# Side-chain chemistry of a nanobody against an Archaeoglobus BlaI/MecI/CopY family regulator

A surface rich in lysine and arginine poses a chemical problem: its flexible, charged side chains are well solvated, and a binder must compensate for the water it displaces. The site considered here, on a BlaI/MecI/CopY family transcriptional regulator from Archaeoglobus, mixed such residues with hydrophobic side chains and exposed backbone.

The target sequence was: MVKRRRVEIGEDISLFSPLEKRIMEYLWENPGSGVSEISNEIKAPLSSVAVTVDRLSESGYLEKKKERKGDRMRFVYYPTVSKTEAERKALEKILDALMEKFGDLVVDYFQRRSENGRR

The starting nanobody was: QVQLVQSGGGLVQAGGSLRLSCAASVRNFSRLDYGWYRQAPGKQRELVADIDSDGEIYYADSGKGRFTISRDNAKNTVYLQMNRLKPEDTAVYYCHAFTMPLEQDLAWGQGTQVTVSS

Modelled complex:
Amino acid sequence: MVKRRRVEIGEDISLFSPLEKRIMEYLWENPGSGVSEISNEIKAPLSSVAVTVDRLSESGYLEKKKERKGDRMRFVYYPTVSKTEAERKALEKILDALMEKFGDLVVDYFQRRSENGRR
Amino acid sequence: QVQLVQSGGGLVQAGGSLRLSCAASVRNFSRLDYGWYRQAPGKQRELVADIDSDGEIYYADSGKGRFTISRDNAKNTVYLQMNRLKPEDTAVYYCHAFTMPLEQDLAWGQGTQVTVSS
């Protein structure tokens, strides 16, 4: 089955997971926070926060830096883009995936909408 | 469970060198972060150096240029090479295991006395 004739419903159609969204929203207001601060403030398990900030860093939404706090180093996280820029990037990824999987249908949809809704 | 056993140390004349060792009893040695701390008589414990799981190193000013921290993942051991020792370096030295991603302290070594005579 070629991808433009097969639909995999629900897969890969999401801007951010609920936890990713909560973490990003906290960090846009509180850049340079560590996982303990994030976990405490958003009421999420420490290990889940740690895994998620690493994933967001690997995806390019956060920059992980080392900071001296008291007796030891810790990781702190800074957003690399504004909220608007992050939303645009996430939307572009979704649109690219839709074109890759359903290209003919996507083109047909916009062509029909253009013909019906515009003069 | 992390257990840290220190060795090395002792008495040395000023200008001399010592190498401290810290053997870790742990399955995931390479994924942990380690540091050396010291506590002089009447003073609070202070950081000397640390090394993370990626091998990135930080040195406190007191030993910068004279001390070298390293890790040997094959031997599960962390070292502190101390050169050009001064009487001010006299302290009990402790190794420490922690994790930066979880901001957790895991273990402290038993301490090793270093005495530098003038």

Numbering runs sequentially along each chain and follows no antibody scheme. Every structure and every judgment of binding came from computation, and none from measurement.

In the starting model, the binder's CDR2 residues D52 and E56 paired with target K66, while its Y58 lay against target R68. From CDR3, F98, M100, P101 and D105 met the target's strands, and E103 reached both a strand and the beginning of a helix. In each round, a script mutated the template, meaning the best nanobody so far.

1. With E56→D + M100→R in place, predicted binding was far weaker than for the template, and no reliable pose emerged. Binder E56 had paired with target K66, and M100 had nestled among target K66, M73, R74 and F75. Arginine plausibly brought repulsion into this basic patch, although the shorter acid may also have mattered.

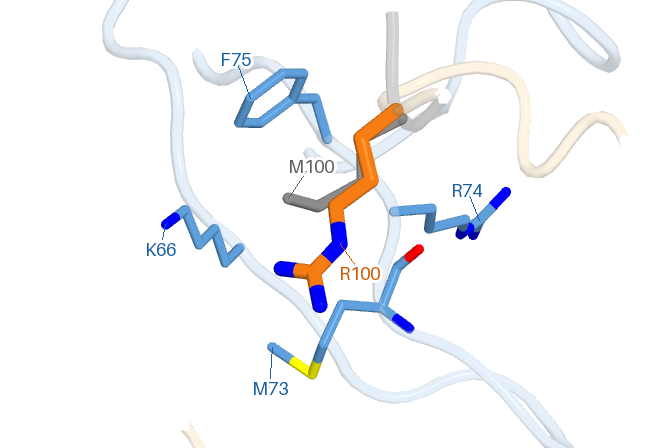
M100→R, overlaid on the template pose near target K66, M73, R74 and F75, with the old side chain gray, the new orange and target residues blue. Dashes in these pictures mark polar contacts in a single prediction; the text goes by what most predictions agree on, which may be fewer bonds.

2. The modelled interaction of the P101→V + E103→Y variant lost much strength against the template. Binder P101 had rested on target F75, while E103 had hydrogen-bonded to target V35 and S36 and formed a salt bridge with R74. Tyrosine lacks the charge for that bridge, which may explain why the variant could not be placed reliably.

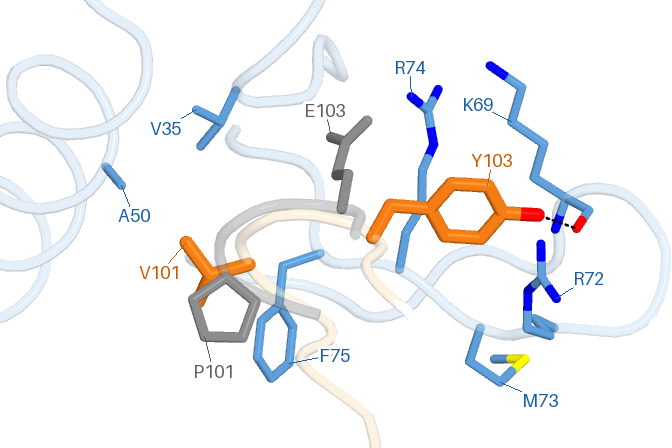
P101→V + E103→Y near target V35, R72, R74 and F75.

3. Should the binder carry F98→R + L102→P, its affinity was expected to fall sharply. Binder F98 had leaned on target R72, whereas L102 only grazed the target helices. The new pose was uncertain, but arginine could have repelled R72, and proline could have distorted CDR3.

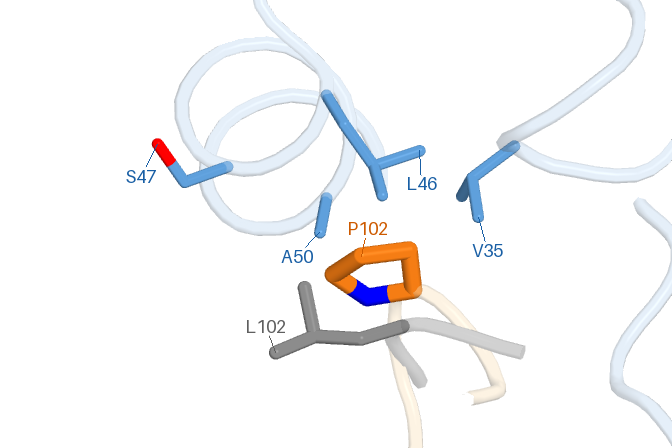
L102→P, overlaid on the template pose near target V35, L46, S47 and A50.

4. Benchmarked against the template, the F98→S + E103→A variant ranked far lower for predicted binding and had no dependable pose. These small side chains presumably could replace neither the aromatic surface against target R72 nor the carboxylate linking target V35, S36 and R74.

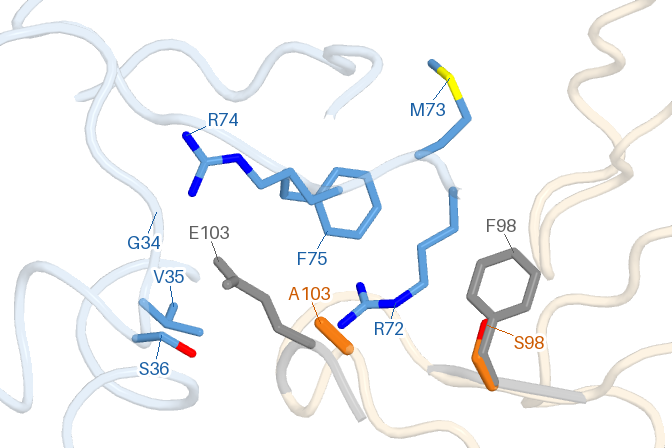
F98→S + E103→A, overlaid on the template pose near target V35, S36, R72 and R74.

5. F98→W + E103→D was predicted to favor complex formation, and this variant became the template. Binder W98 kept the contact with target R72 and added a hydrogen bond to the M73 backbone. Binder D103 bonded to the backbone of target S36 as well as V35, and paired with R72 as well as R74. Binder Q104 also settled against target L46. The shorter acid may have better suited the exposed amides where the helix begins, but the mutations' contributions were inseparable.

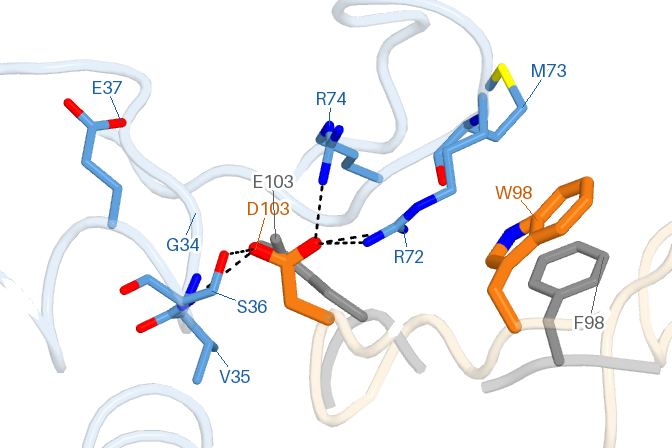
F98→W + E103→D near target V35, S36, R72, M73 and R74.

6. With D52→P + D54→P + P101→M + D103→T in place, computed binding was much weaker, and the pose was unresolved. Binder D52 and D103 had supplied salt bridges to target K66, R72 and R74, whereas binder D54 had no consistent partner. Losing those bridges probably hurt, and the new prolines may have strained CDR2.

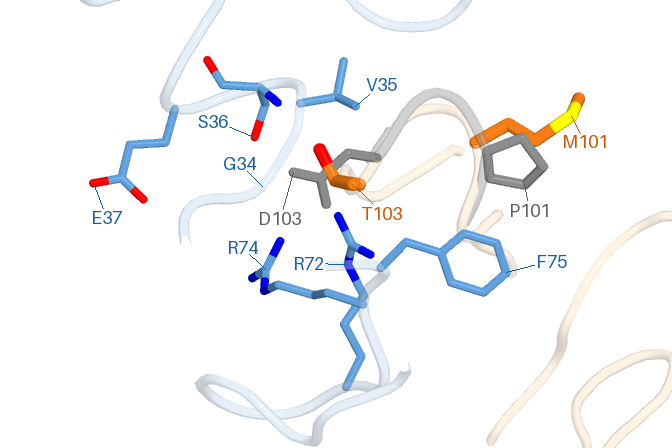
P101→M + D103→T, overlaid on the template pose near target V35, S36, R74 and F75.

7. The predicted interaction of the D50→T + Y58→D + P101→M + L102→F variant lost strength against the template. Target R68 exchanged its salt bridge with binder D50 for one with D58, and binder F102 lay against target S47 and A50. However, binder M101 only brushed target F75, and D103 lost its hold on target V35. A slight displacement of CDR3 may have outweighed the new contacts.

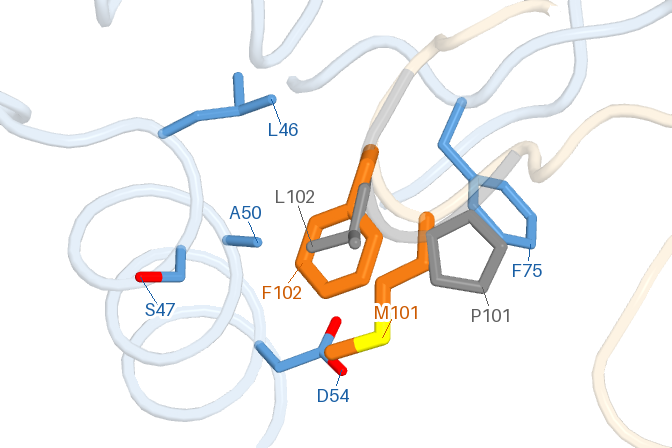
P101→M + L102→F near target S47, A50, D54 and F75.

8. For a binder carrying D50→K + Y58→S + W98→E + D103→I, affinity was expected to drop steeply. No trustworthy complex was obtained. Lysine reversed a charge that had complemented target R68, glutamate removed the indole beside target R72, and isoleucine could not reproduce the polar bonds of binder D103. Any of these might have sufficed.

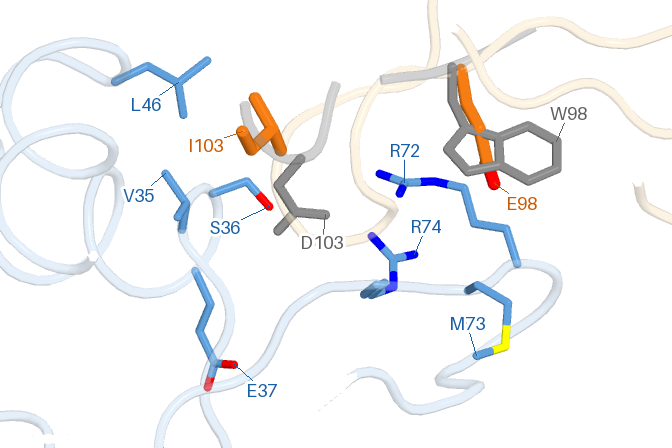
W98→E + D103→I, overlaid on the template pose near target S36, R72, M73 and R74.

9. Compared with the template, the Y34→F + D105→E variant ranked lower for predicted binding. Binder position 34, in CDR1, had no persistent target contact before or after. Binder E105 retained the salt bridge to target R72 but approached the like-charged D71, while binder D103 lost its contacts with target V35 and its backbone bond to R72. The loop apparently shifted, though which mutation moved it was unclear.

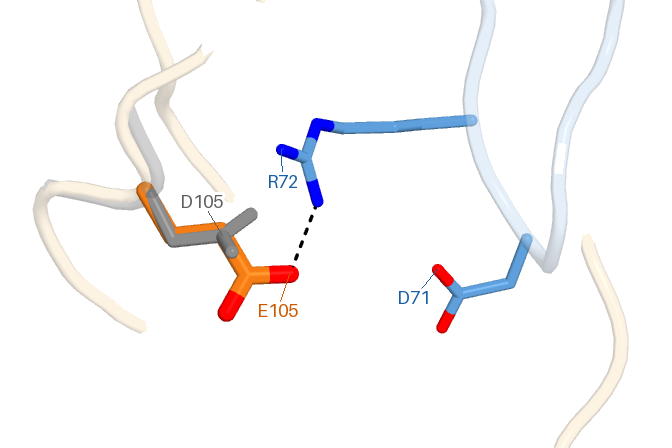
D105→E near target D71 and R72.

10. D52→R + Y58→R + P101→K + D105→H was predicted to disfavor complex formation strongly. Binder R52 faced target K66 with a like charge where there had been a salt bridge, and binder R58 lay on target M73 instead of R68. Binder K101 and H105 merely skimmed target F75 and R72, respectively. Added positive charge probably suited this surface poorly, despite new contacts from binder H96 and W108 to target D71.

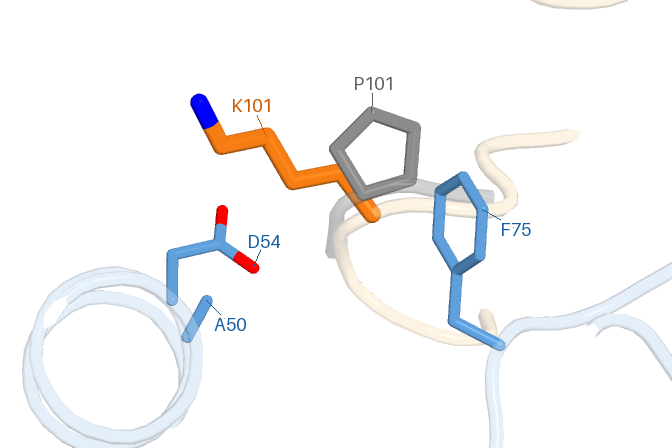
P101→K near target A50, D54 and F75.

11. With D103→Y + D105→E in place, modelled binding was far weaker, with no credible pose. Binder position 105 remained acidic, but position 103 traded the compact carboxylate between target V35, S36, R72 and R74 for a bulky ring. As in round 2, tyrosine was the likelier cause.

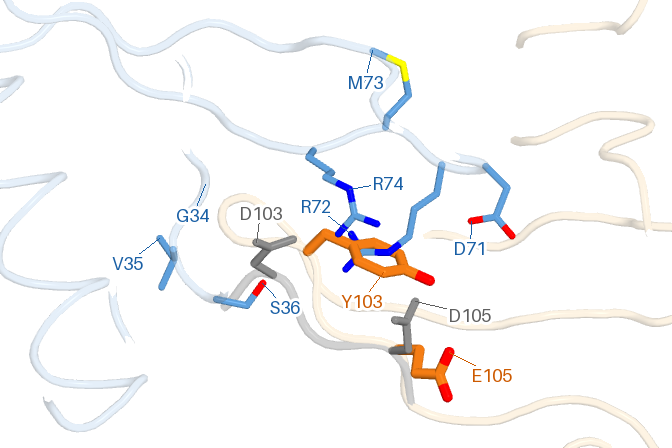
D103→Y + D105→E, overlaid on the template pose near target S36, D71, R72 and R74.

12. The computed interaction of the Y58→I + L102→M + D103→S + D105→N variant weakened greatly, leaving its geometry undetermined. Binder D103 and D105 had both paired with target R72, and D103 also with R74. Serine and asparagine can form hydrogen bonds but carry no charge, suggesting that polarity alone was insufficient, although the other mutations may have contributed.

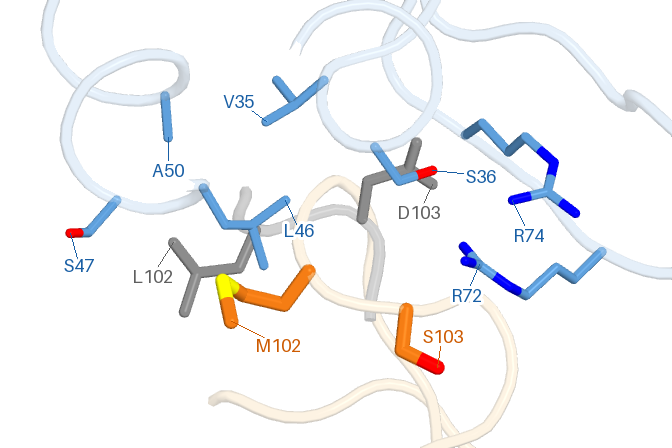
L102→M + D103→S, overlaid on the template pose near target S36, L46, R72 and R74.

13. Should the binder carry N28→T + Y58→N + T99→S + D105→E, its affinity was expected to rise, and this variant became the template. Binder positions 28 and 99 still had no lasting target contact, while N58 and E105 only grazed target R68 and R72. The gains lay elsewhere: binder H96 met target D71 and hydrogen-bonded to its backbone, and binder W98 pressed against target M73. CDR3 may have reseated, but the mutated residues' own contacts did not explain the result.

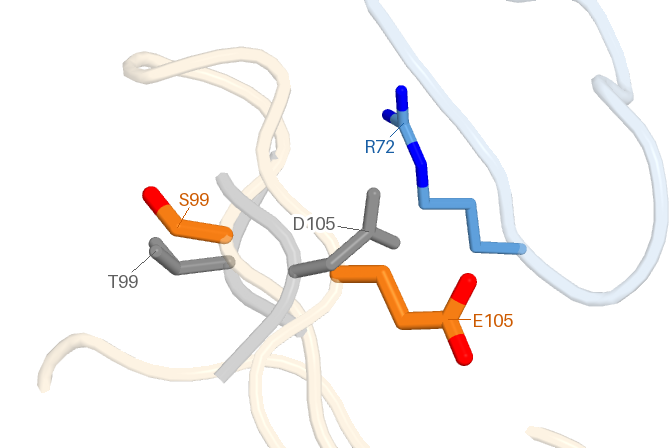
T99→S + D105→E, shown with target R72.

14. Benchmarked against the template, the M100→Q + D103→E variant ranked far lower for predicted binding and lacked a reliable pose. Glutamate at binder position 103 had been accommodated in the starting design, so suspicion fell more on glutamine, whose polar amide may have fitted poorly against target M73 and F75.

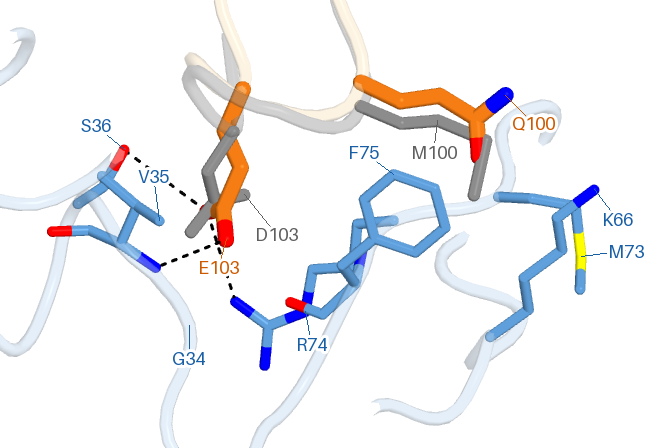
M100→Q + D103→E near target S36, K66, M73, R74 and F75.

15. W98→L + D103→W was computed to disfavor complex formation severely, and no convincing arrangement was found. Leucine offered less surface to target R72 and M73 and no side-chain hydrogen bond donor. Tryptophan at binder position 103 removed the charge and was probably too large for the space beside target V35 and S36.

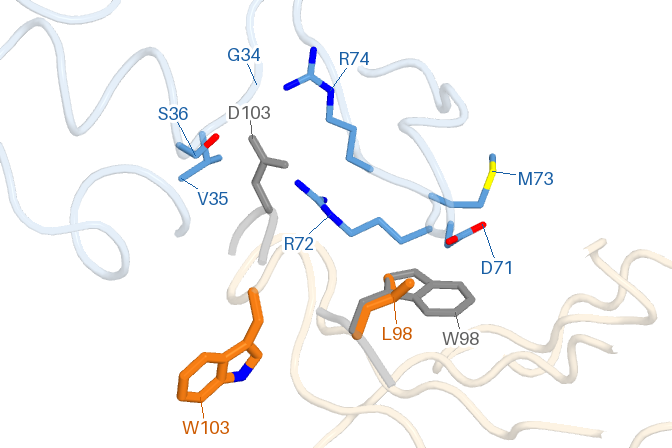
W98→L + D103→W, overlaid on the template pose near target V35, S36, R72 and M73.

16. With M100→D + L102→Y in place, predicted binding was much weaker, and the pose was uncertain. Despite the nearby target K66 and R74, aspartate presumably could not replace methionine's nonpolar contact with M73 and F75. Tyrosine may also have crowded target L46 and S47, against which binder L102 had rested.

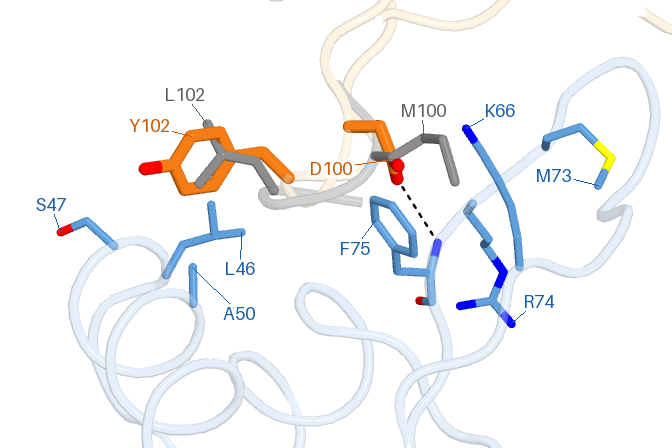
M100→D + L102→Y near target L46, S47, K66, M73 and F75.

17. The modelled interaction of the D52→N + W98→A + D103→V + E105→R variant lost much of the template's strength and had no clear geometry. The binder gave up acidic partners for target K66, R72 and R74, along with the indole against M73. The new arginine near target R72 may have added repulsion.

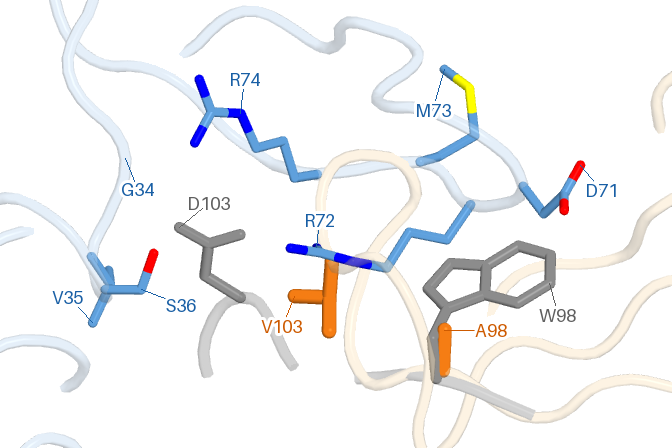
W98→A + D103→V, overlaid on the template pose near target S36, R72, M73 and R74.

18. For a binder carrying D52→Q + D103→Y, affinity was expected to fall greatly, and no dependable pose emerged. Glutamine removed a charge facing target K66, while tyrosine again probably disrupted the network around target V35, S36, R72 and R74.

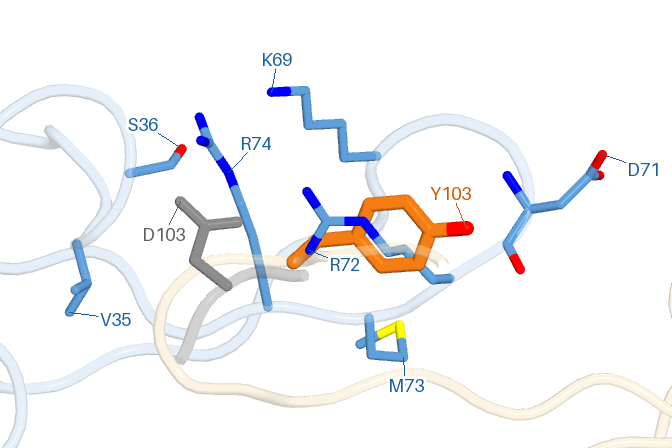
D103→Y, overlaid on the template pose near target V35, S36, R72 and R74.

The best design overall came from round 13 and carried N28→T + Y58→N + F98→W + T99→S + E103→D + D105→E. Its predicted binding was far stronger than that of the starting nanobody, and its interface was modelled with confidence.

Its sequence was: QVQLVQSGGGLVQAGGSLRLSCAASVRTFSRLDYGWYRQAPGKQRELVADIDSDGEINYADSGKGRFTISRDNAKNTVYLQMNRLKPEDTAVYYCHAWSMPLDQELAWGQGTQVTVSS

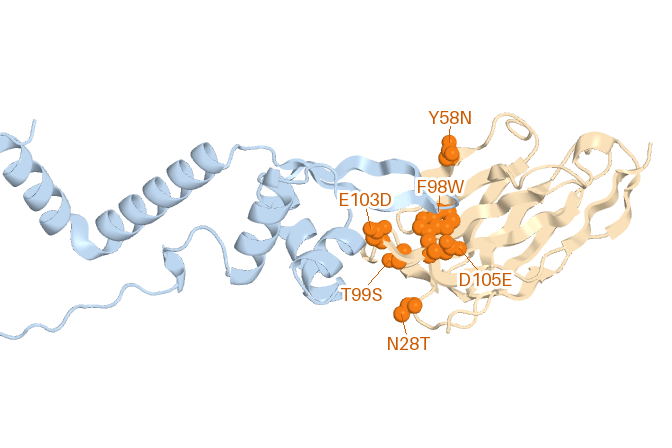
The whole final complex, with the target pale blue, the binder pale orange and side chains that differ from the start as orange spheres.

What this target wanted had to be inferred from combinations, since no mutation was tested alone. The predictions favored a CDR3 with a short acid at position 103, joining target V35 and S36 to R72 and R74; every variant without an acid there fared far worse. They also favored tryptophan at binder position 98 against target R72 and M73, methionine at 100 and proline at 101 against target F75, and leucine at 102 beside target L46 and S47.

Around this core, the favored binder kept D50, D52 and E56 opposite target R68 and K66, while its Y37, R45, H96 and W108 surrounded target D71. Binder positions 58 and 105 accepted asparagine and glutamate in at least one combination. The predictions argued against adding positive charge opposite the basic strands, placing a polar or charged residue at 100, shrinking the aromatic residue at 98, or neutralizing 103.